# Mutating a minibinder against an Aeromonas HEAT repeat protein

The target was a HEAT repeat domain-containing protein from Aeromonas.

Target sequence: MMSDWRSESSRAVLREMLKDPDVDPELVVHAASSPYPSLRNGAALSSQASVDVLVELAWDKDPMVRRSVASNPCCPPDKLRGLAKEEMIEIRLAVAGNPNTPCDALLQLAFMDARKPVAKEAQYKLLAKSQAYWDSQDEDELSLDEVTSKLGGQSLRSHLHRAGMDAVIAKIDR

Starting binder, 73 residues: SRELRRRHARILPRVLALLGEIARLAAENGLPSDSPDEEDDAETRATKREYRRVSKELQKLAVQLMKIDAANQ

Structure prediction before any mutation:
């Protein structure tokens, strides 16, 4: 029965259907359980992927599927925190670019990630954040001057200033 | 399961035909496409409607096949 999806041409059609924003959510669930990574990947990218599908695929054995979960704007913030710690740079880069990435994870990527492309993407995204974004952050969790081990023994203000991001300091300080 | 195999045998040829048709429409017309509809002539709009119609029918039958496969396991 499932053999009907074993041909590459049949899988290619299903992959195209998964890109449809109106795709049947049951097809997305089916694709997420497929033995073929290309179909699980299509499910991870779908705007019709449920939270349950994305949570499951965040643990997928294939790192490209996990990268696709990290790229999905519907991915839950707690999963994005976990994906921000992945060894594969492409996954961390996807997390840095995801609009749903929580502030604490984005700050970790911006200032503590060893790879420049990841750090620069996260810094770029922080620079683009509006005043309303910064106003919505919990002040107890967002301190410019507290020195923590999470930020390598330096304050957030020190990191922002050294990176040339004084505009962000101004938004947080306002 | 005898009735499920008969139903599978009726649905499968239709699914295979729709797979062929959607692959043809995609290859010949660059579909699916997100281009604005106001840039399309009438023939392109008709082709886009046919692609969407075929895609929805294929999805419906594919879901039926998935359910038959699950019931047989």
């Amino acid at each position: 029965m499932m053999s009907d999806w074993r041909s590459e041409s049949s899988r290619a059609v299903l992959r195209e259907m998964l890109k449809d924003p109106d795709v049947d959510p049951e097809l997305v669930v089916h694709a997420a359980s497929s033995p073929y990574p290309s179909l699980r990947n299509g499910a991870a990218l779908s705007s019709q992927a449920s939270v349950d599908v994305l949570v499951e695929l965040a643990w997928d054995k294939d790192p490209m599927v996990r990268r696709s979960v990290a790229s999905n704007p519907c991915c839950p913030p707690d999963k994005l925190r976990g994906l921000a710690k992945e060894e594969m740079i492409e996954i961390r880069l996807a997390v840095a670019g995801n609009p749903n990435t929580p502030c604490d994870a984005l700050l970790q990527l911006a200032f503590m990630d060893a790879r420049k492309p990841v750090a620069k993407e996260a810094q770029y995204k922080l620079l683009a954040k509006s005043q309303a974004y910064w106003d919505s952050q919990d002040e107890d969790e967002l301190s410019l001057d507290e020195v923590t081990s999470k930020l390598g023994g330096q304050s957030l203000r020190s990191h922002l200033h050294r990176a040339g991001m004084d505009a962000v300091i101004a938004k947080i300080d306002r | 399961s005898r009735e499920l195999r008969r139903r599978h045998a009726r649905i499968l040829p239709r699914v295979l035909a729709l797979l062929g048709e959607i692959a043809r429409l995609a290859a010949e017309n660059g579909l699916p496409s997100d281009s604005p509809d106001e840039e399309d002539d009438a023939e392109t709009r008709a082709t886009k409607r046919e692609y969407r119609r075929v895609s929805k029918e294929l999805q419906k039958l594919a879901v039926q096949l998935m359910k038959i496969d699950a019931a047989n396991q």

All structures and effects on binding described here came from computational prediction, not laboratory measurement.

## The first helix near target D4

The first round tested L12D, in the binder's first helix, where the leucine only grazed target D4. The variant was predicted to bind less strongly than the starting design. It could not be placed reliably on the target, perhaps because the new carboxylate was repelled by D4. The starting sequence remained the working design.

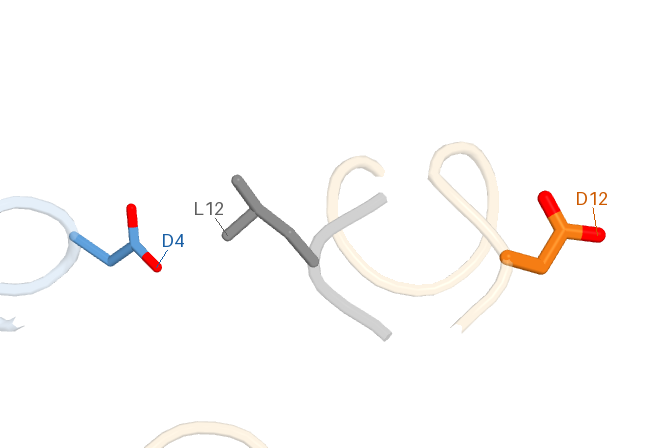
L12D overlaid on the earlier pose near target D4, with the old side chain gray, the new one orange and target residues blue. Here and below, any dashes link polar atoms that lie close in one sampled model; some don't hold up in repeat predictions, and the text doesn't count them.

## The second helix at the loop around target D24

Next came Q59M. Binder Q59 lay against target M17, V23, D24 and L27, and hydrogen-bonded to the backbone of D24. Predicted binding was weaker, and the variant had no dependable pose. Methionine is about as long as glutamine but lacks the amide, so the missing hydrogen bond was a likely cause.

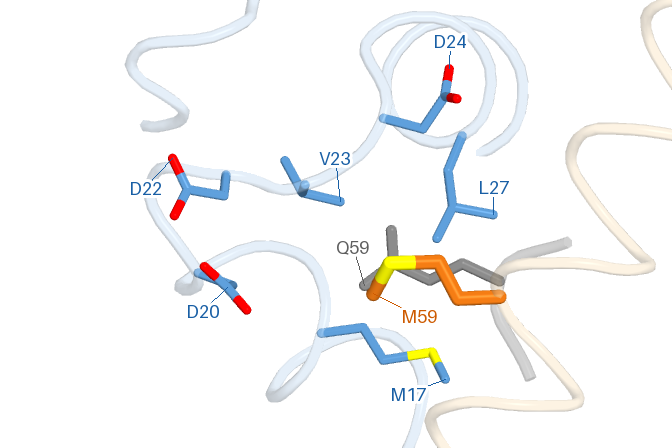
Q59M with target M17, V23, D24 and L27.

Q59R put arginine into the same set of contacts. The model showed a loss in affinity relative to the working design, again with the placement uncertain. Arginine can donate hydrogen bonds, but it was probably too long and too charged for this partly hydrophobic site. Glutamine stayed.

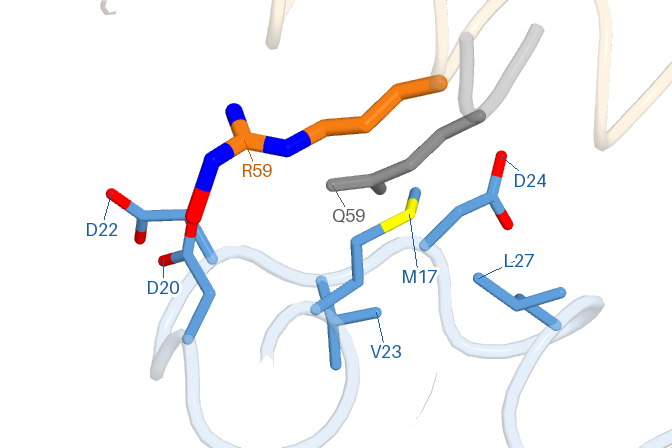
Q59R with target M17, V23, D24 and L27.

## Positions along both helices

I22V trimmed a first-helix residue that made no consistent contact with the target. Computed affinity was roughly maintained. Valine did not engage the target either, which suggested that the extra methyl group mattered little. The mutation was not kept.

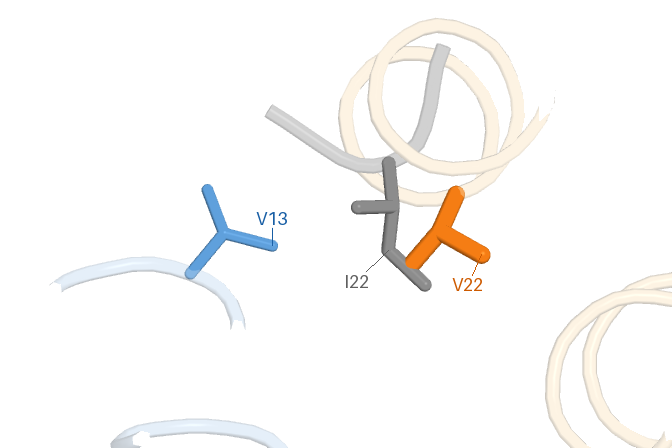
I22V with target V13.

A62K replaced a second-helix alanine that rested against target W5. It was predicted to make the binder bind worse, and no convincing complex emerged. A spot that suited a methyl group beside a tryptophan ring probably had little room for a long, charged chain.

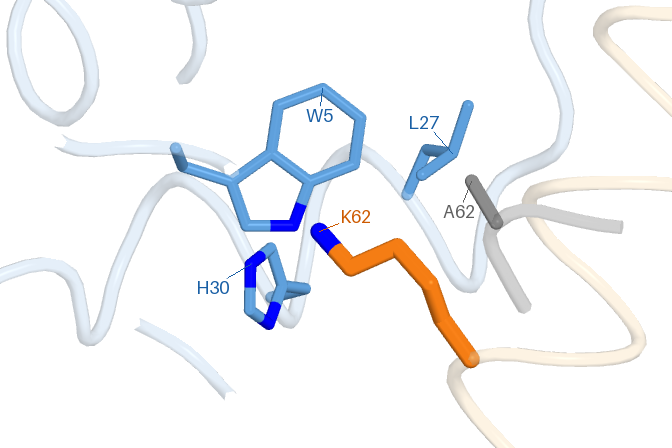
A62K overlaid on the earlier pose, with target W5, L27 and H30.

K67Q changed the second-helix lysine that formed a salt bridge with target E26. This variant was modelled as binding less strongly than the working design, and its position on the target was uncertain. Neutral glutamine cannot form an ion pair, so the charge likely mattered. Lysine was retained.

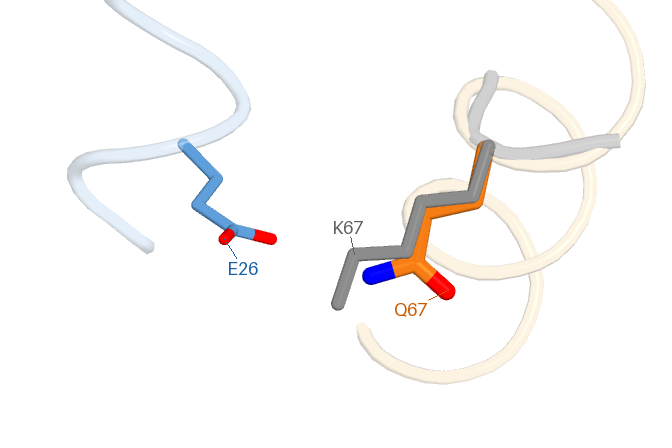
K67Q overlaid on the earlier pose, with target E26.

I22W put a large aromatic ring in place of the first-helix isoleucine, which had no lasting target contact. Binding was expected to be weaker, and the model gave no trustworthy pose. Since valine had been tolerated, bulk was the likely problem, either against the target or within the binder's own fold.

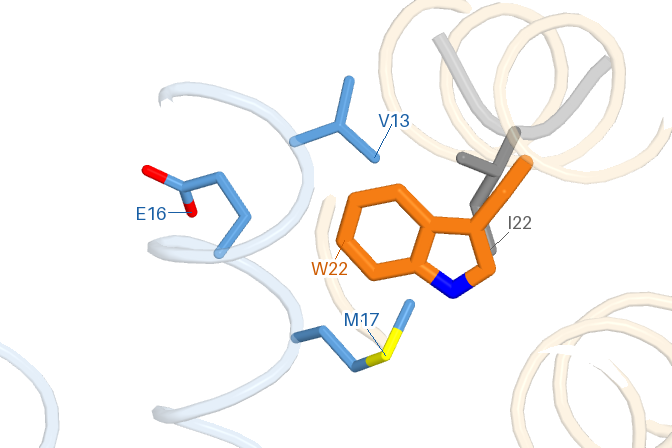
I22W with target V13, E16 and M17.

A23R changed the neighbouring alanine, which also lacked regular contact with the target. The prediction showed approximate parity in affinity with the working design. Arginine reached target S9 and V13, and binder V15 picked up target W5. These additions apparently brought little net benefit, perhaps because the new charge had no partner. The starting sequence still stood.

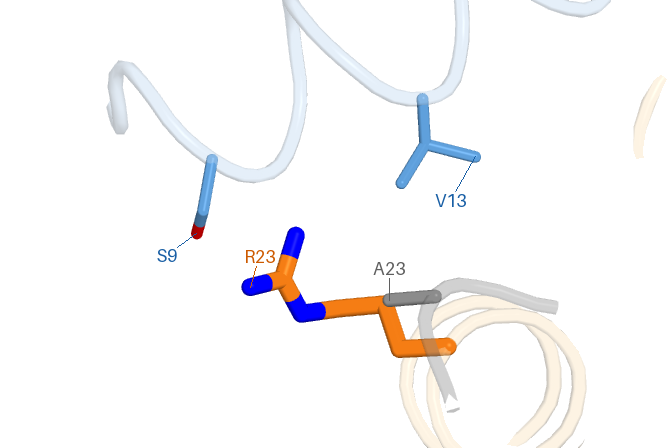
A23R with target S9 and V13.

## The second helix from target M17 to H30

V63I added a methyl group to a binder residue that sat against target E26 and L27. Predicted affinity increased. Isoleucine touched the same residues, so the contacts alone did not explain the gain, though it may have filled the space beside L27 more snugly. This variant became the working design.

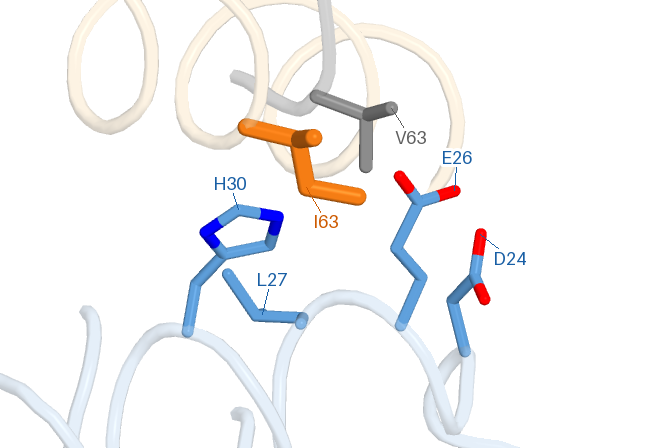
V63I with target D24, E26, L27 and H30.

M66R changed the methionine about a turn further along, which nestled against target W5, L27 and H30. The mutation was predicted to make binding far worse, and the variant could not be docked with confidence. That aromatic and aliphatic patch suited a flexible, nonpolar side chain, and burying a guanidinium group there was probably costly. Methionine stayed.

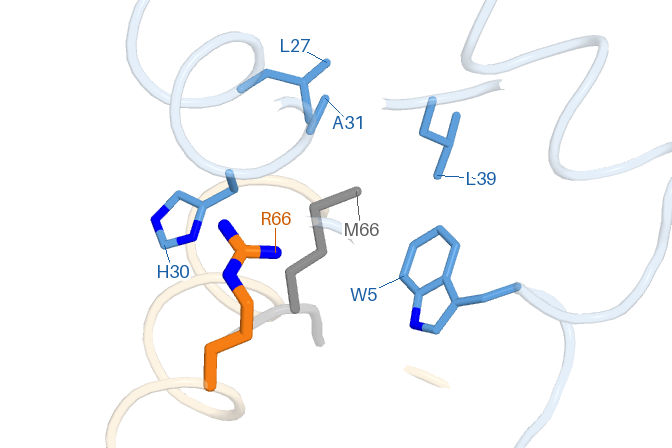
M66R overlaid on the earlier pose, with target W5, L27, H30, A31 and L39.

Q59M was then tried with I63 in place. Here the glutamine contacted target M17, V23 and L27, and still hydrogen-bonded to the D24 backbone. The variant was predicted to bind less strongly than the working design. This time the complex was well enough defined to read: methionine kept the packing against those nonpolar residues but lost the hydrogen bond. That pointed more directly to the value of the amide, and the mutation was dropped.

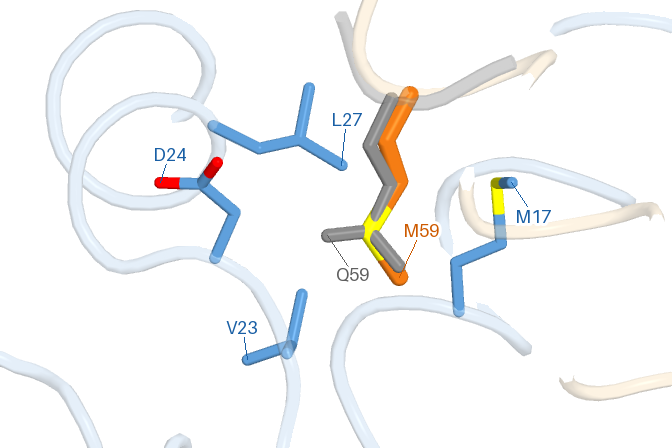
Q59M with target M17, V23, D24 and L27.

## The first helix and the target's N-terminal region

R5T replaced an arginine near the binder's N-terminus that had no persistent target contact. Modelled binding was stronger. Threonine made no steady contact either, but the pose shifted. Binder H8 gained a hydrogen bond to target S10, and binder L12 settled against S10 and V13, while binder L19 lost its hold on both. The benefit seemed to be indirect, through a reseating of the first helix, though the contacts did not show why threonine caused it. R5T joined V63I in the working design.

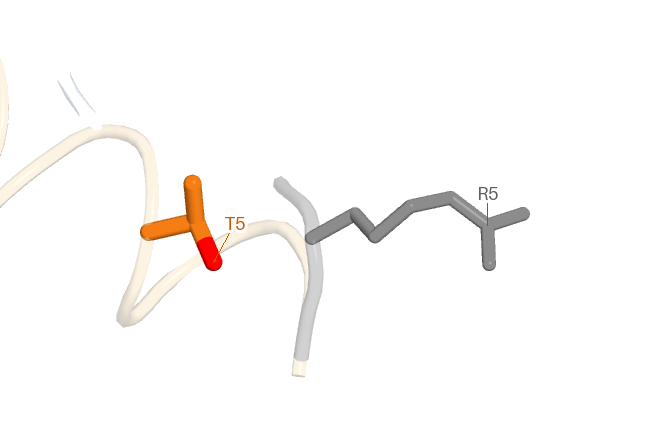
R5T with the old binder overlaid on the new pose and no target residue close enough to be drawn.

L12R changed a binder leucine that now lay against target S9, S10 and V13. The model showed a loss in affinity. Arginine instead contacted target D4 and formed a salt bridge with it, while the hydrogen bonds from binder H8 to target S10 and from binder D69 to target W5 disappeared. The ion pair apparently did not repay what was lost. With both an acid and a base faring worse here, the position seemed to prefer a nonpolar residue, and leucine stayed.

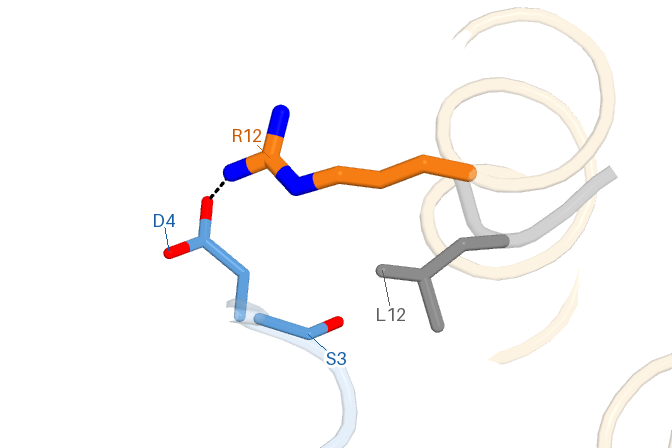
L12R with the old binder overlaid on the new pose, near target S3 and D4.

## The two helices at target D24 and W5

Q59Y put an aromatic ring in place of the binder glutamine, which now touched target M17 and L27 and kept its hydrogen bond to the D24 backbone. Computed affinity decreased sharply, and no reliable pose was found. A rigid, bulky ring probably could neither fit the site nor reproduce the amide's hydrogen bond, so glutamine was retained.

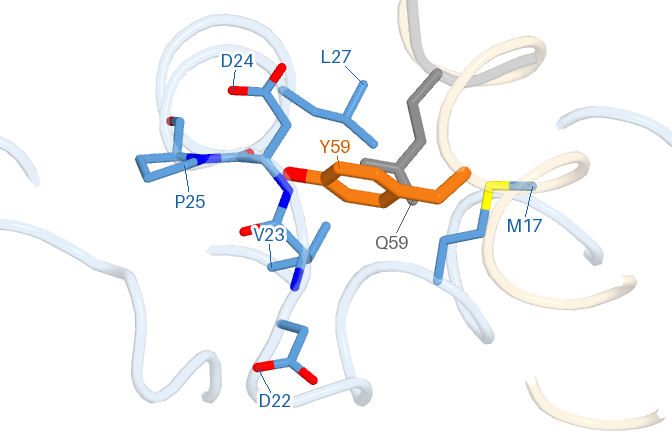
Q59Y overlaid on the earlier pose, with target M17, V23, D24 and L27.

H8Y changed a first-helix histidine that lay against target D4 and W5 and hydrogen-bonded to S10 and the backbone of S3. The mutation was predicted to make the binder bind far better. Tyrosine kept the W5 contact and a hydrogen bond to S10, but gave up S3 and D4. Elsewhere, binder V15 met target V13, binder Y51 packed against and hydrogen-bonded to target D20, and binder D69 lost its hydrogen bond to W5. The larger ring may have covered W5 better while reaching S10 with its hydroxyl, letting both helices settle more favorably. The mutation was kept.

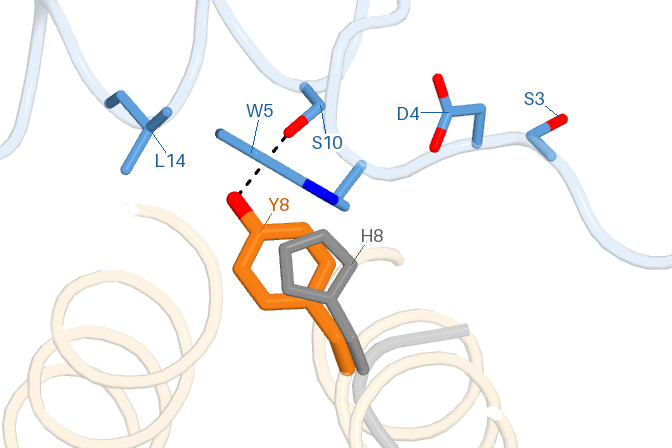
H8Y with target S3, D4, W5, S10 and L14.

## The whole interface

The best design carried R5T, H8Y and V63I. It was predicted to bind far better than the starting design, with a confidently modelled interface.

Final binder: SRELTRRYARILPRVLALLGEIARLAAENGLPSDSPDEEDDAETRATKREYRRVSKELQKLAIQLMKIDAANQ

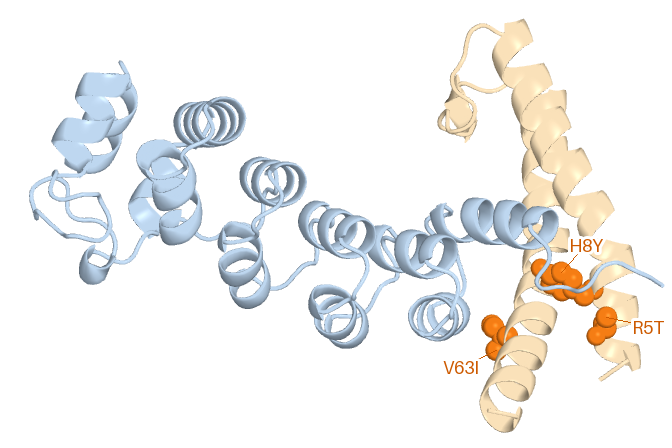
The final complex, with the target pale blue, the binder pale orange and the side chains that differ from the start as orange spheres.

## What this target wants from a binder

On the binder's second helix, the predictions favored glutamine at 59, packing beside target M17, V23 and L27 while hydrogen-bonding to the D24 backbone. They preferred isoleucine to valine at 63, against target L27, and favored nonpolar methionine at 66, among target W5, L27 and H30. A small residue suited 62, and a positive charge at 67 paired with target E26.

On the first helix, they favored tyrosine at 8, for target W5 and S10, and leucine at 12, for target S10 and V13. Threonine was preferred to arginine at 5, apparently through its effect on the pose. In the final model, binder V15 and L16 also covered target V13, binder Y51 hydrogen-bonded to target D20, and binder D69 paired with target R6, though none of these positions was mutated.

The predictions disfavored charged side chains at binder positions 12, 62 and 66, a bulky ring at 22, removal of the charge at 67, and every replacement tried for Q59.